# Reshaping a Minibinder Surface: A Worked Example

One arginine dominates this site. It projects from a target helix, carries a full positive charge, and has further arginines for neighbors, so a binder must answer its charge while also covering the greasy patches nearby. The target is a sensor of ECF-type sigma factor from Lewinellaceae, and the sequence used may be a single domain of it. The binder is a minibinder, a small designed protein, of 77 residues. Everything reported below, structures and outcomes alike, was computed; nothing was measured.

Target sequence: MKKWMIMLVCLFGATLAQAQFFDDPEPAESQGPIMERVRAQRIAFITDQMKLTPSESERFWPVMREFENKEAAVRKKYRLTRRIDDLTDAEAEEALNNRLKMEEELLTLKREYAGKLLDVLPGRKLILYHKADLEFKRMILERAGQLRRNNRNGFKNN

Starting design: SLEILLYLIKEVFKDNWEIQEKLNDVEIGKKKSTKKQIKALKDLLEALKDNNKDGDKDVEKIIDILEDEIEDLESNQ

The two are predicted to dock like this:
Amino acid sequence: MKKWMIMLVCLFGATLAQAQFFDDPEPAESQGPIMERVRAQRIAFITDQMKLTPSESERFWPVMREFENKEAAVRKKYRLTRRIDDLTDAEAEEALNNRLKMEEELLTLKREYAGKLLDVLPGRKLILYHKADLEFKRMILERAGQLRRNNRNGFKNN
Amino acid sequence: SLEILLYLIKEVFKDNWEIQEKLNDVEIGKKKSTKKQIKALKDLLEALKDNNKDGDKDVEKIIDILEDEIEDLESNQ
Repeated sequence: MKKWMIMLVCLFGATLAQAQFFDDPEPAESQGPIMERVRAQRIAFITDQMKLTPSESERFWPVMREFENKEAAVRKKYRLTRRIDDLTDAEAEEALNNRLKMEEELLTLKREYAGKLLDVLPGRKLILYHKADLEFKRMILERAGQLRRNNRNGFKNN
Repeated sequence: SLEILLYLIKEVFKDNWEIQEKLNDVEIGKKKSTKKQIKALKDLLEALKDNNKDGDKDVEKIIDILEDEIEDLESNQ
């Protein structure tokens, strides 16, 4: 009799994890006109670098957007909710295991969407995506650096 | 702008838990006050420096721009 009371307490005690608060800002509230322009510039730049036709672009981007949303959700699901410096050894081991679970889920997601994207693009075009995305990020960083240098030099732009 | 810089940091460091933690603190601080936003940005800056011991030049550019953005925010405080 006491043995199953102990078993029930262990089972229910282990399942009474704190509810995790979802503080996910709405996209429209967290996004200004500048970020809308950045997203549009990204689409235009990557479409050009991948050499997509208008028809290919219309099929590619809805699938790619779906992938990016799901990738973000997986990363949010496994986001560390405590400061790294505050973890006990047991908590750090759990965080490392959760990191591996996240990476496994991300790989599964990437494989699924590689299949979906190959249904709408030839592989020769799809393989260009990673390089195009990286080049876009570097272009935006260089542009931000030029604006900072121009602000420092003040009169040169007049 | 700061929005573009935070976007870049989020993307470049998407696998770095410390940087993502500091980015979340910036979002929380922005909702509360400019003073709390500046503190969170300074914490993010320190974490970026700690995570760039190899001296990656793109990260150095990010650090330099973030320092300028913090100075701009402080001057308006």

The dominant arginine is target Arg148. In the starting model, binder Asp68, on helix 4, formed salt bridges with it and with target Arg152. Elsewhere, binder helix 1 laid Ile4, Tyr7 and Leu8 against an apolar stretch including target Met35, Val38, Ile140 and Leu141. Binder Asp15 and Glu21 faced target Arg75 and Arg83. This design was the first current lead.

## 1. Glu3, Ile4, Leu8 and Glu21

The first mutant combined four replacements: Glu3 to Trp, Ile4 to Met and Leu8 to His on helix 1, and Glu21 to Met on helix 2. According to the structural model, the combination greatly decreased binding to the target. The current lead was kept.

In that lead, Glu3 touched target Met35, Ile4 covered Ile34 and Val38, Leu8 rested on Lys137, Ile140 and Leu141, and Glu21 met Arg83. For the mutant, the model settled on no dependable arrangement, so its new contacts cannot be read, and the loss cannot be assigned to any one replacement.

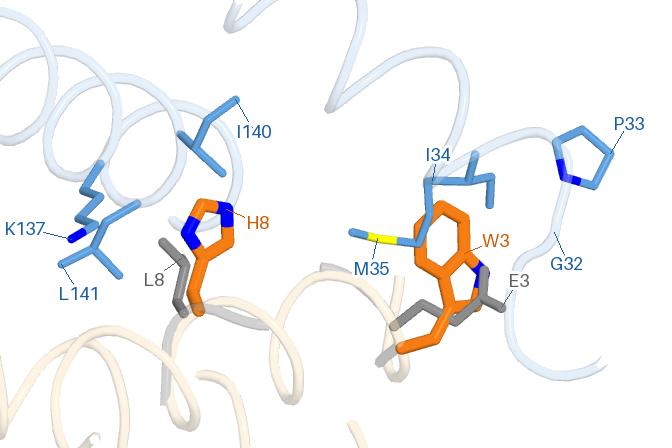
Trp3 and His8 (orange) laid onto the earlier design's pose, with the old side chains in gray and target residues including Met35, Lys137 and Leu141 in blue. Throughout, dashed lines are the polar contacts of just the one model drawn; the text follows the consensus of the predictions, so the two can differ.

## 2. Asn24 and Ile62

The next mutant carried Asn24 to Arg on helix 2 and Ile62 to Met on helix 4. For this variant, the predicted binding affinity improved, and both replacements were carried forward.

Asn24 had made only marginal contact with target Arg79. Arg24 lay against it, even though the two charges are alike; its longer side chain may simply have offered more surface. Met62 kept the contact with target Leu141 that Ile62 had made. The pose also shifted, and binder Asp72 gained a salt bridge with Arg148, so the gain cannot be credited to either replacement alone.

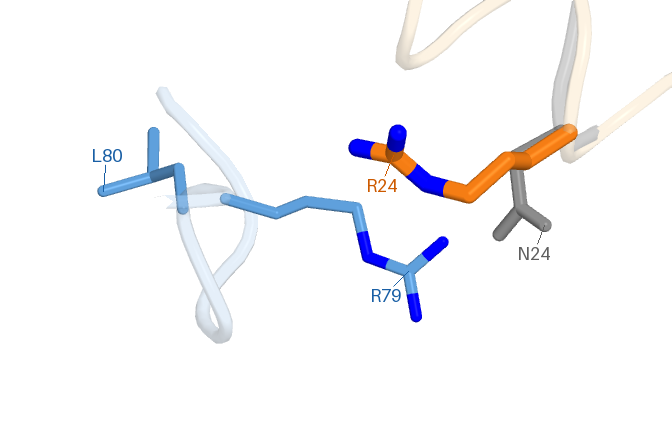
Asn24 to Arg beside target Arg79 and Leu80, with the old binder laid onto the new pose.

## 3. Glu3 and Asn16

This mutant paired Glu3 to Trp on helix 1 with Asn16 to Arg in the loop that follows it. Basically, the pair was predicted to push binding downward, and the current lead stood.

Trp3 kept the contact with target Met35 and added packing and a hydrogen bond to Gln31. Position 16 had no steady target contact before or after. The pose moved, however, and binder Ile4 lost its packing on target Ile34 and Val38. One inference is that the bulky indole gained its own contacts at the expense of its apolar neighbor's.

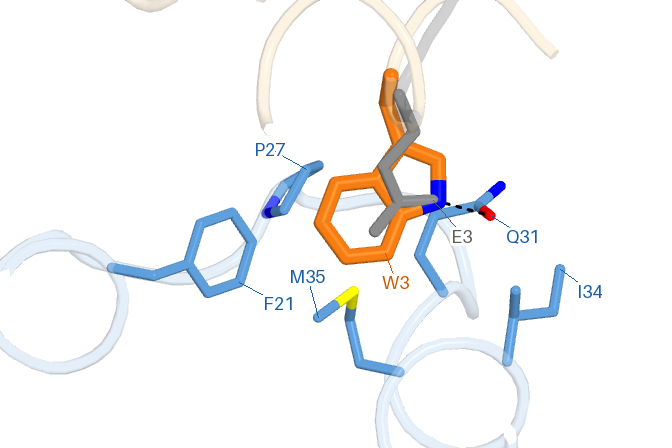
Glu3 to Trp near target Gln31, Ile34 and Met35.

## 4. Glu69 and Asp72

Two helix 4 positions changed here: Glu69 to Phe and Asp72 to Glu. Together they left predicted binding to the target about the same, and the current lead was retained.

Both Glu69 and its replacement, Phe69, packed against target Arg148. Asp72 had formed a salt bridge with that same arginine, and Glu72 formed it too. Aspartate and glutamate carry the same charge, which probably explains why the second exchange cost so little.

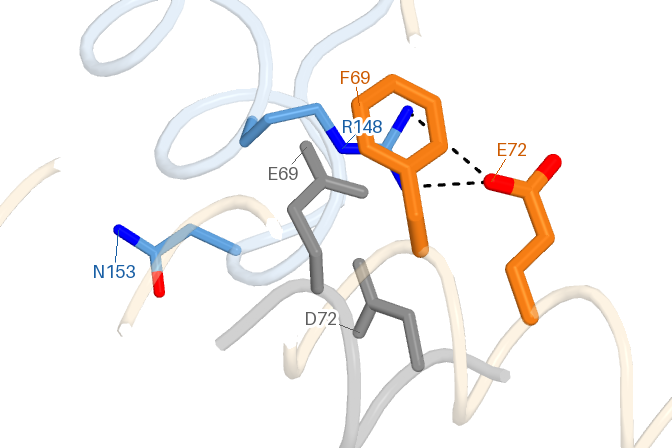
Glu69 to Phe and Asp72 to Glu around target Arg148 and Asn153.

## 5. Asp15 and Glu21

This mutant exchanged acids for acids: Asp15 to Glu in the loop after helix 1, and Glu21 to Asp on helix 2. Here the pair was computed to lower binding, so the current lead was unchanged.

Glu15 kept the salt bridge with target Arg75 and touched Thr15 of the target, but the hydrogen bond from the binder's backbone to Arg99 was gone. Glu21 had packed on and paired with Arg83, while its side chain hydrogen-bonded to the backbone of Ile84. Asp21 held no steady contact, plausibly because its side chain is shorter. The model does not separate the two effects.

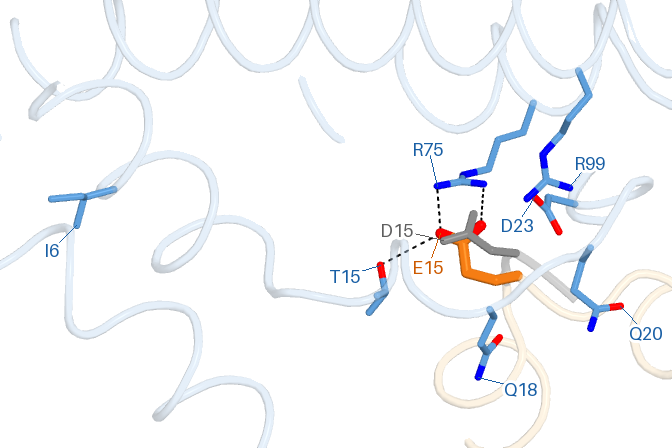
Asp15 to Glu near target Thr15, Arg75 and Arg99.

## 6. Leu5, Leu8, Lys10 and Ile65

Four replacements came together: Leu5 to Ile, Leu8 to Ala and Lys10 to Gly on helix 1, and Ile65 to Arg on helix 4. According to the structural model, they decreased binding to the target, and none was adopted.

Leu8 had covered target Lys137, Ile140 and Leu141; Ala8 reached only Leu141, as expected of so small a side chain. Arg65 gave up packing on Ala144 but gained a salt bridge with Glu142 and a hydrogen bond to the backbone of Leu141. Position 5 stayed marginal, and Lys10's slight contact with Gln20 vanished. Binder Glu11 also lost its salt bridge with Lys137 as the pose shifted.

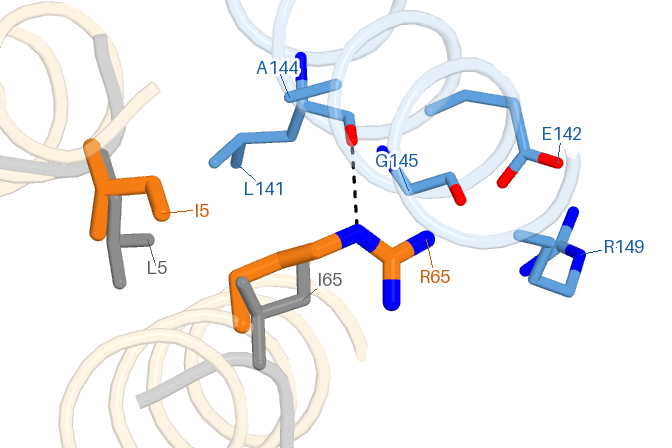
Leu5 to Ile and Ile65 to Arg near target Leu141, Glu142 and Gly145.

## 7. Arg24 and Met62

Two positions altered earlier were revisited, with Arg24 to Ser on helix 2 and Met62 to Phe on helix 4. For this variant, the predicted binding affinity declined, and the current lead kept both of its residues.

Ser24 made no steady contact with the target, whereas Arg24 had packed on Arg79; serine is probably too small to replace that surface. Phe62 still packed on target Leu141, as Met62 had. The contacts therefore point toward position 24, though the two replacements were not tested apart.

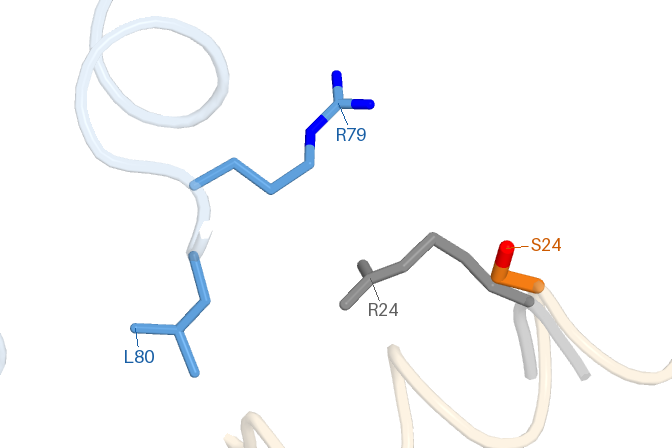
Arg24 to Ser beside target Arg79 and Leu80.

## 8. Leu8, Glu21, Asp54 and Asp68

This mutant joined Leu8 to Gln on helix 1, Glu21 to Asp on helix 2, Asp54 to Ser in a loop, and Asp68 to Thr on helix 4. Basically, the set was predicted to push binding sharply downward. The current lead remained.

Gln8 hydrogen-bonded to the backbone of target Lys137 but no longer packed on Leu141. Asp21 kept its hydrogen bond to the backbone of Ile84 yet lost Arg83. Thr68 still touched Arg148, without the salt bridge Asp68 had made; threonine has no charge to offer an arginine. Position 54 had no steady contact either way.

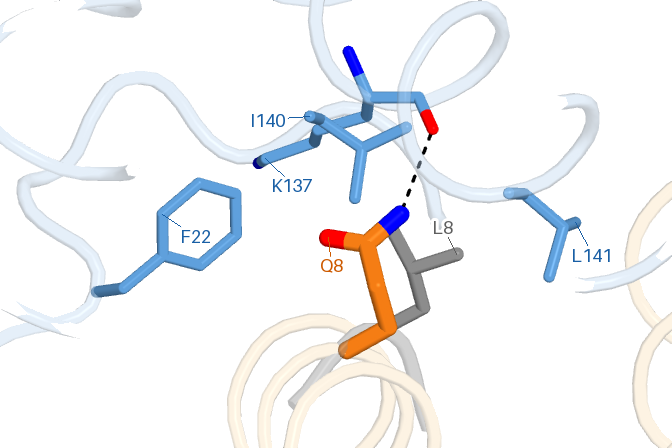
Leu8 to Gln near target Lys137, Ile140 and Leu141.

## 9. Val12, Lys14, Glu46 and Asp72

The replacements were Val12 to Ala on helix 1, Lys14 to Arg in the adjoining loop, Glu46 to Lys on helix 3, and Asp72 to Glu on helix 4. This set left predicted binding to the target about the same, and the current lead was not replaced.

Positions 12 and 46 had no steady target contact before or after. Arg14 preserved the salt bridge with target Glu71, though not the packing on Arg75, and Glu72 preserved the one with Arg148. Conserved charge at the two contacting positions fits the small effect.

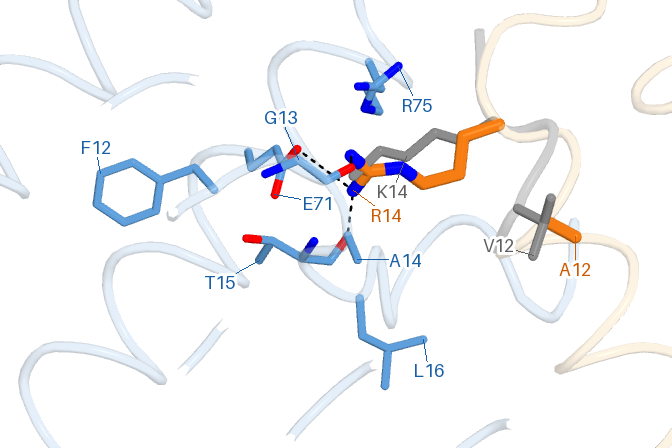
Val12 to Ala and Lys14 to Arg near target Glu71 and Arg75.

## 10. Tyr7 and Val12

Both replacements lay on helix 1: Tyr7 to Trp and Val12 to Phe. Here the pair was computed to raise binding, and it was carried into a new current lead.

Tyr7 had packed on target Phe21, Met35 and Ile140. Trp7 kept Met35 and exchanged the others for Val38 and Phe136. Phe12 packed on target Lys137, where Val12 had reached nothing steadily. The larger aromatic side chains may have buried more of this mostly apolar surface, but their separate shares are unknown.

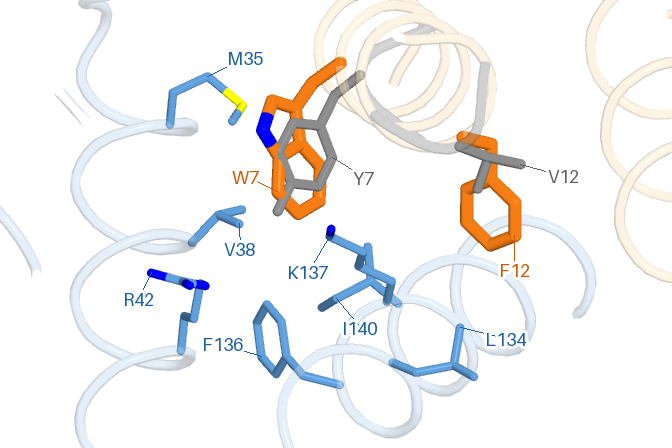
Tyr7 to Trp and Val12 to Phe near target Met35, Val38, Phe136 and Lys137.

## 11. Leu8 and Glu21

This mutant held Leu8 to Tyr on helix 1 and Glu21 to Arg on helix 2. According to the structural model, the pair greatly decreased binding to the target, and the current lead survived.

Tyr8 packed on target Lys137 and Leu141 but lost Ile140. Arg21 hardly met Arg83, which Glu21 had paired with; two positive charges would be expected to repel. Binder Trp7, Phe12 and Asp25 each lost a contact as well, so the damage was not confined to the altered positions.

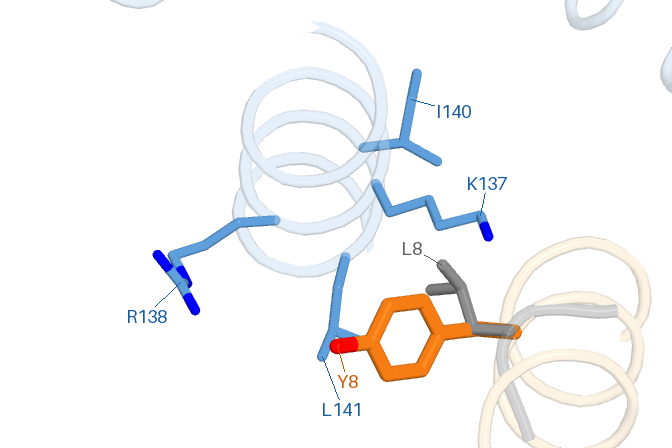
Leu8 to Tyr near target Lys137, Ile140 and Leu141.

## 12. Trp17 and Glu69

Next came Trp17 to Asp on helix 2 and Glu69 to Tyr on helix 4. For this variant, the predicted binding affinity held roughly steady, and the current lead was kept.

Trp17 had packed on target Leu80, Ile84, Ala95 and Arg99. Asp17 abandoned that broad contact for a salt bridge with Arg99, and the new charge pairing may have offset the lost packing. Tyr69 made only fleeting contact with Arg148, in place of Glu69's salt bridge.

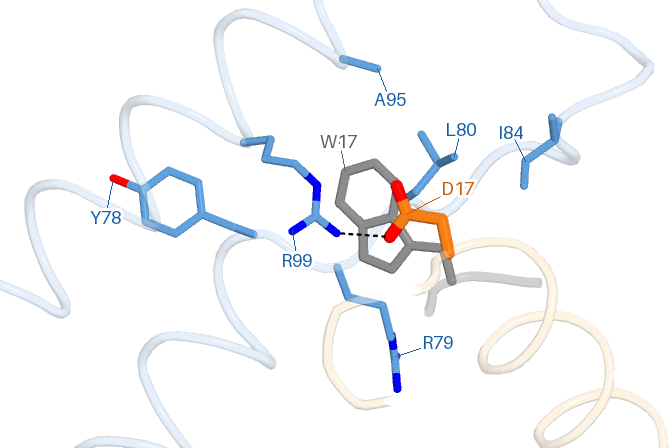
Trp17 to Asp near target Leu80, Ile84, Ala95 and Arg99.

## 13. Leu8 and Asp68

Leu8 to Trp on helix 1 was joined by Asp68 to Tyr on helix 4. Basically, the two were predicted to push binding steeply downward, leaving the current lead in place.

Trp8 packed on target Lys137 and Leu141 but not Ile140. Tyr68 packed on Arg148 and Arg152, where Asp68 had formed salt bridges with both. The pose shifted, and binder Trp7 and Phe12 lost contacts with Phe136 and Lys137. A side chain as large as tryptophan may have crowded its neighbors on helix 1.

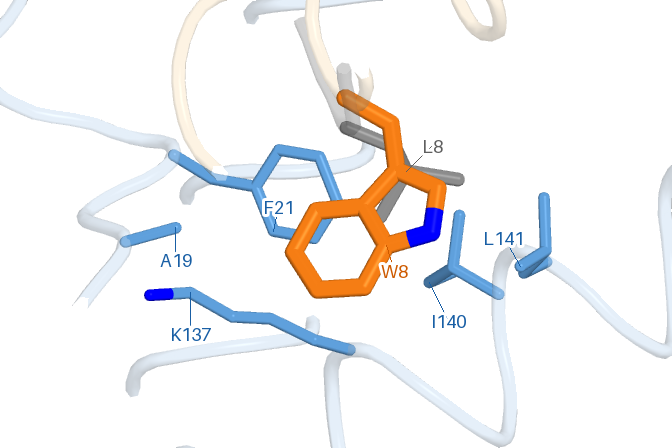
Leu8 to Trp near target Lys137, Ile140 and Leu141.

## 14. Glu3 and Asp15

This mutant combined Glu3 to Ala on helix 1 with Asp15 to Met in the following loop. Together they greatly weakened predicted binding to the target, and neither was adopted.

Ala3 still touched target Met35. Met15 kept the hydrogen bond from the binder's backbone to Arg99 and packed on Met102 and Glu103, but the salt bridge with Arg75 disappeared. Methionine carries no charge, so that loss is a likely contributor, though the contacts hardly account for so large a fall.

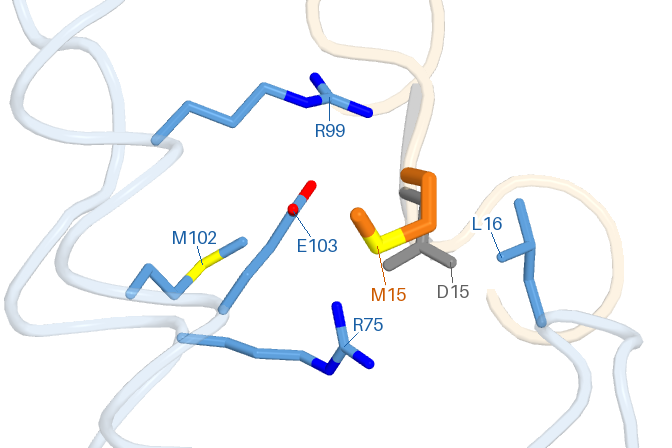
Asp15 to Met near target Arg75, Arg99, Met102 and Glu103.

## 15. Glu3 and Glu11

Two acids on helix 1 became bases: Glu3 to Lys and Glu11 to Arg. Here the pair was computed to lower binding, and the current lead held.

Lys3 packed on target Glu29 as well as Met35. Arg11 still packed on Lys137 but lost the salt bridge Glu11 had made, as expected when like charges meet. Several new contacts appeared elsewhere, including one between binder Lys10 and target Asp24, without rescuing the prediction.

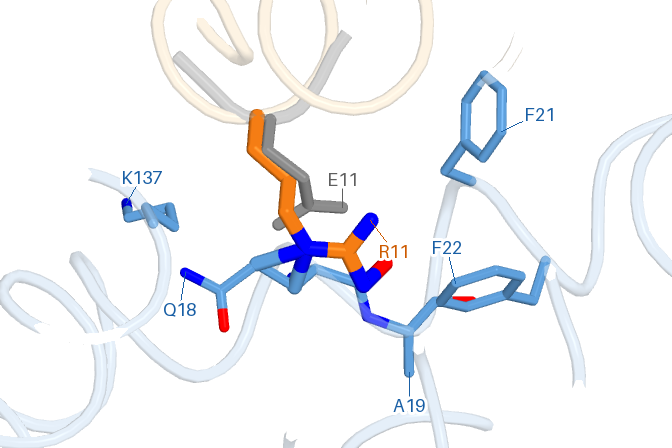
Glu11 to Arg near target Lys137 and Phe21.

## 16. Ile4, Phe13, Trp17 and Glu60

This mutant carried Ile4 to Val and Phe13 to Leu on helix 1, Trp17 to Asp on helix 2, and Glu60 to Ile on helix 4. According to the structural model, the set increased binding to the target, and all four replacements entered a new current lead.

The contacts do not readily explain the gain. Val4 touched its apolar neighbors only lightly, where Ile4 had packed on target Ile34 and Val38. Asp17 again exchanged wide packing for a salt bridge with Arg99. Positions 13 and 60 had no steady target contact in either design.

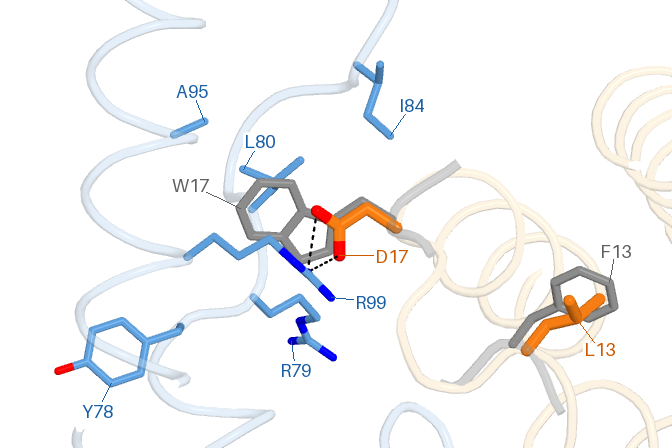
Phe13 to Leu and Trp17 to Asp near target Leu80, Ile84 and Arg99.

## 17. Glu21 and Arg24

Both replacements sat on helix 2: Glu21 to Trp and Arg24 to Met. For this variant, the predicted binding affinity declined, and the current lead was unchanged.

Trp21 still packed on target Arg83 but lost the salt bridge and the hydrogen bond to the backbone of Ile84. Met24 made no steady contact, whereas Arg24 had packed on Arg79. Binder Asp25 also lost its salt bridge with Arg83. Removing the negative charge at position 21 probably mattered, though its share is not isolated.

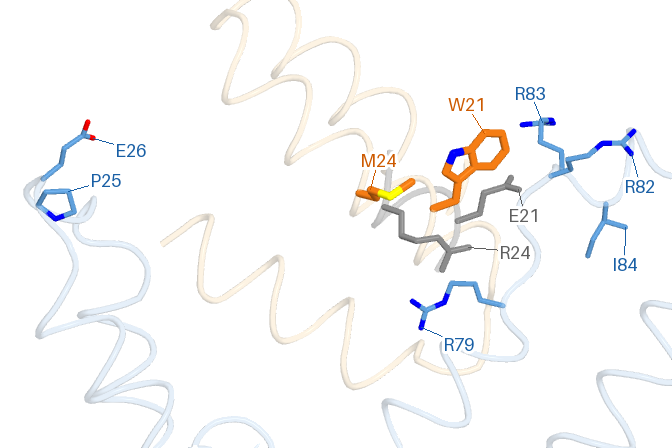
Glu21 to Trp and Arg24 to Met near target Arg79, Arg83 and Ile84.

## The final design

The best design was the lead established by mutant 16, predicted to bind far better than the starting design.

Final design: SLEVLLWLIKEFLKDNDEIQEKLRDVEIGKKKSTKKQIKALKDLLEALKDNNKDGDKDVIKMIDILEDEIEDLESNQ

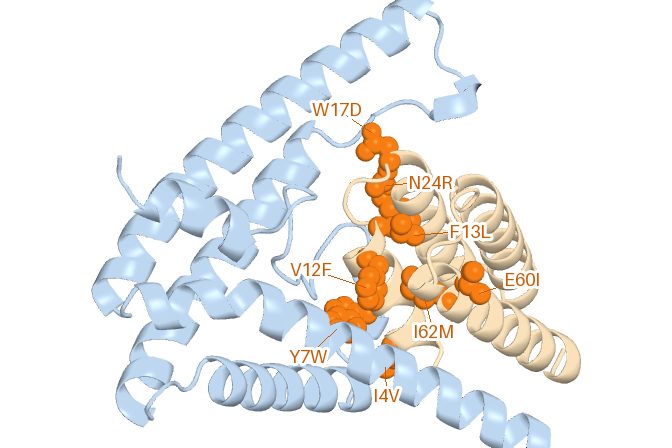
The whole final complex, with the target in pale blue, the binder in pale orange, and side chains that differ from the start as orange spheres.

## What this target wants from a binder

The predictions favor an apolar ridge on helix 1 flanked by acids. At position 8, leucine suits target Lys137, Ile140 and Leu141: histidine, alanine, glutamine, tyrosine and tryptophan all appeared in weaker mutants, though always in company. Tryptophan at 7 and phenylalanine at 12 are favored as a pair.

Acids should face the target's arginines. Aspartate at 15 answers Arg75, and glutamate at 21 answers Arg83; every replacement tried at either position came in a weaker mutant, even the exchange of one acid for the other. Aspartate at 68 serves Arg148 and Arg152. At 72, aspartate and glutamate looked interchangeable, while position 69 tolerated aromatic residues. Position 17 accepted either tryptophan's packing or aspartate's charge.

Arginine at 24 is a useful exception to charge matching, since it packs on Arg79, and serine and methionine there accompanied losses. Glutamate at 3 also seems worth keeping, for reasons the contacts leave unclear.

What to avoid, on these predictions, is a polar, tiny or bulky aromatic side chain at 8, and the loss of negative charge opposite Arg75, Arg83 or Arg148. Most of these lessons rest on combined replacements, so each is best treated as a hypothesis to test singly.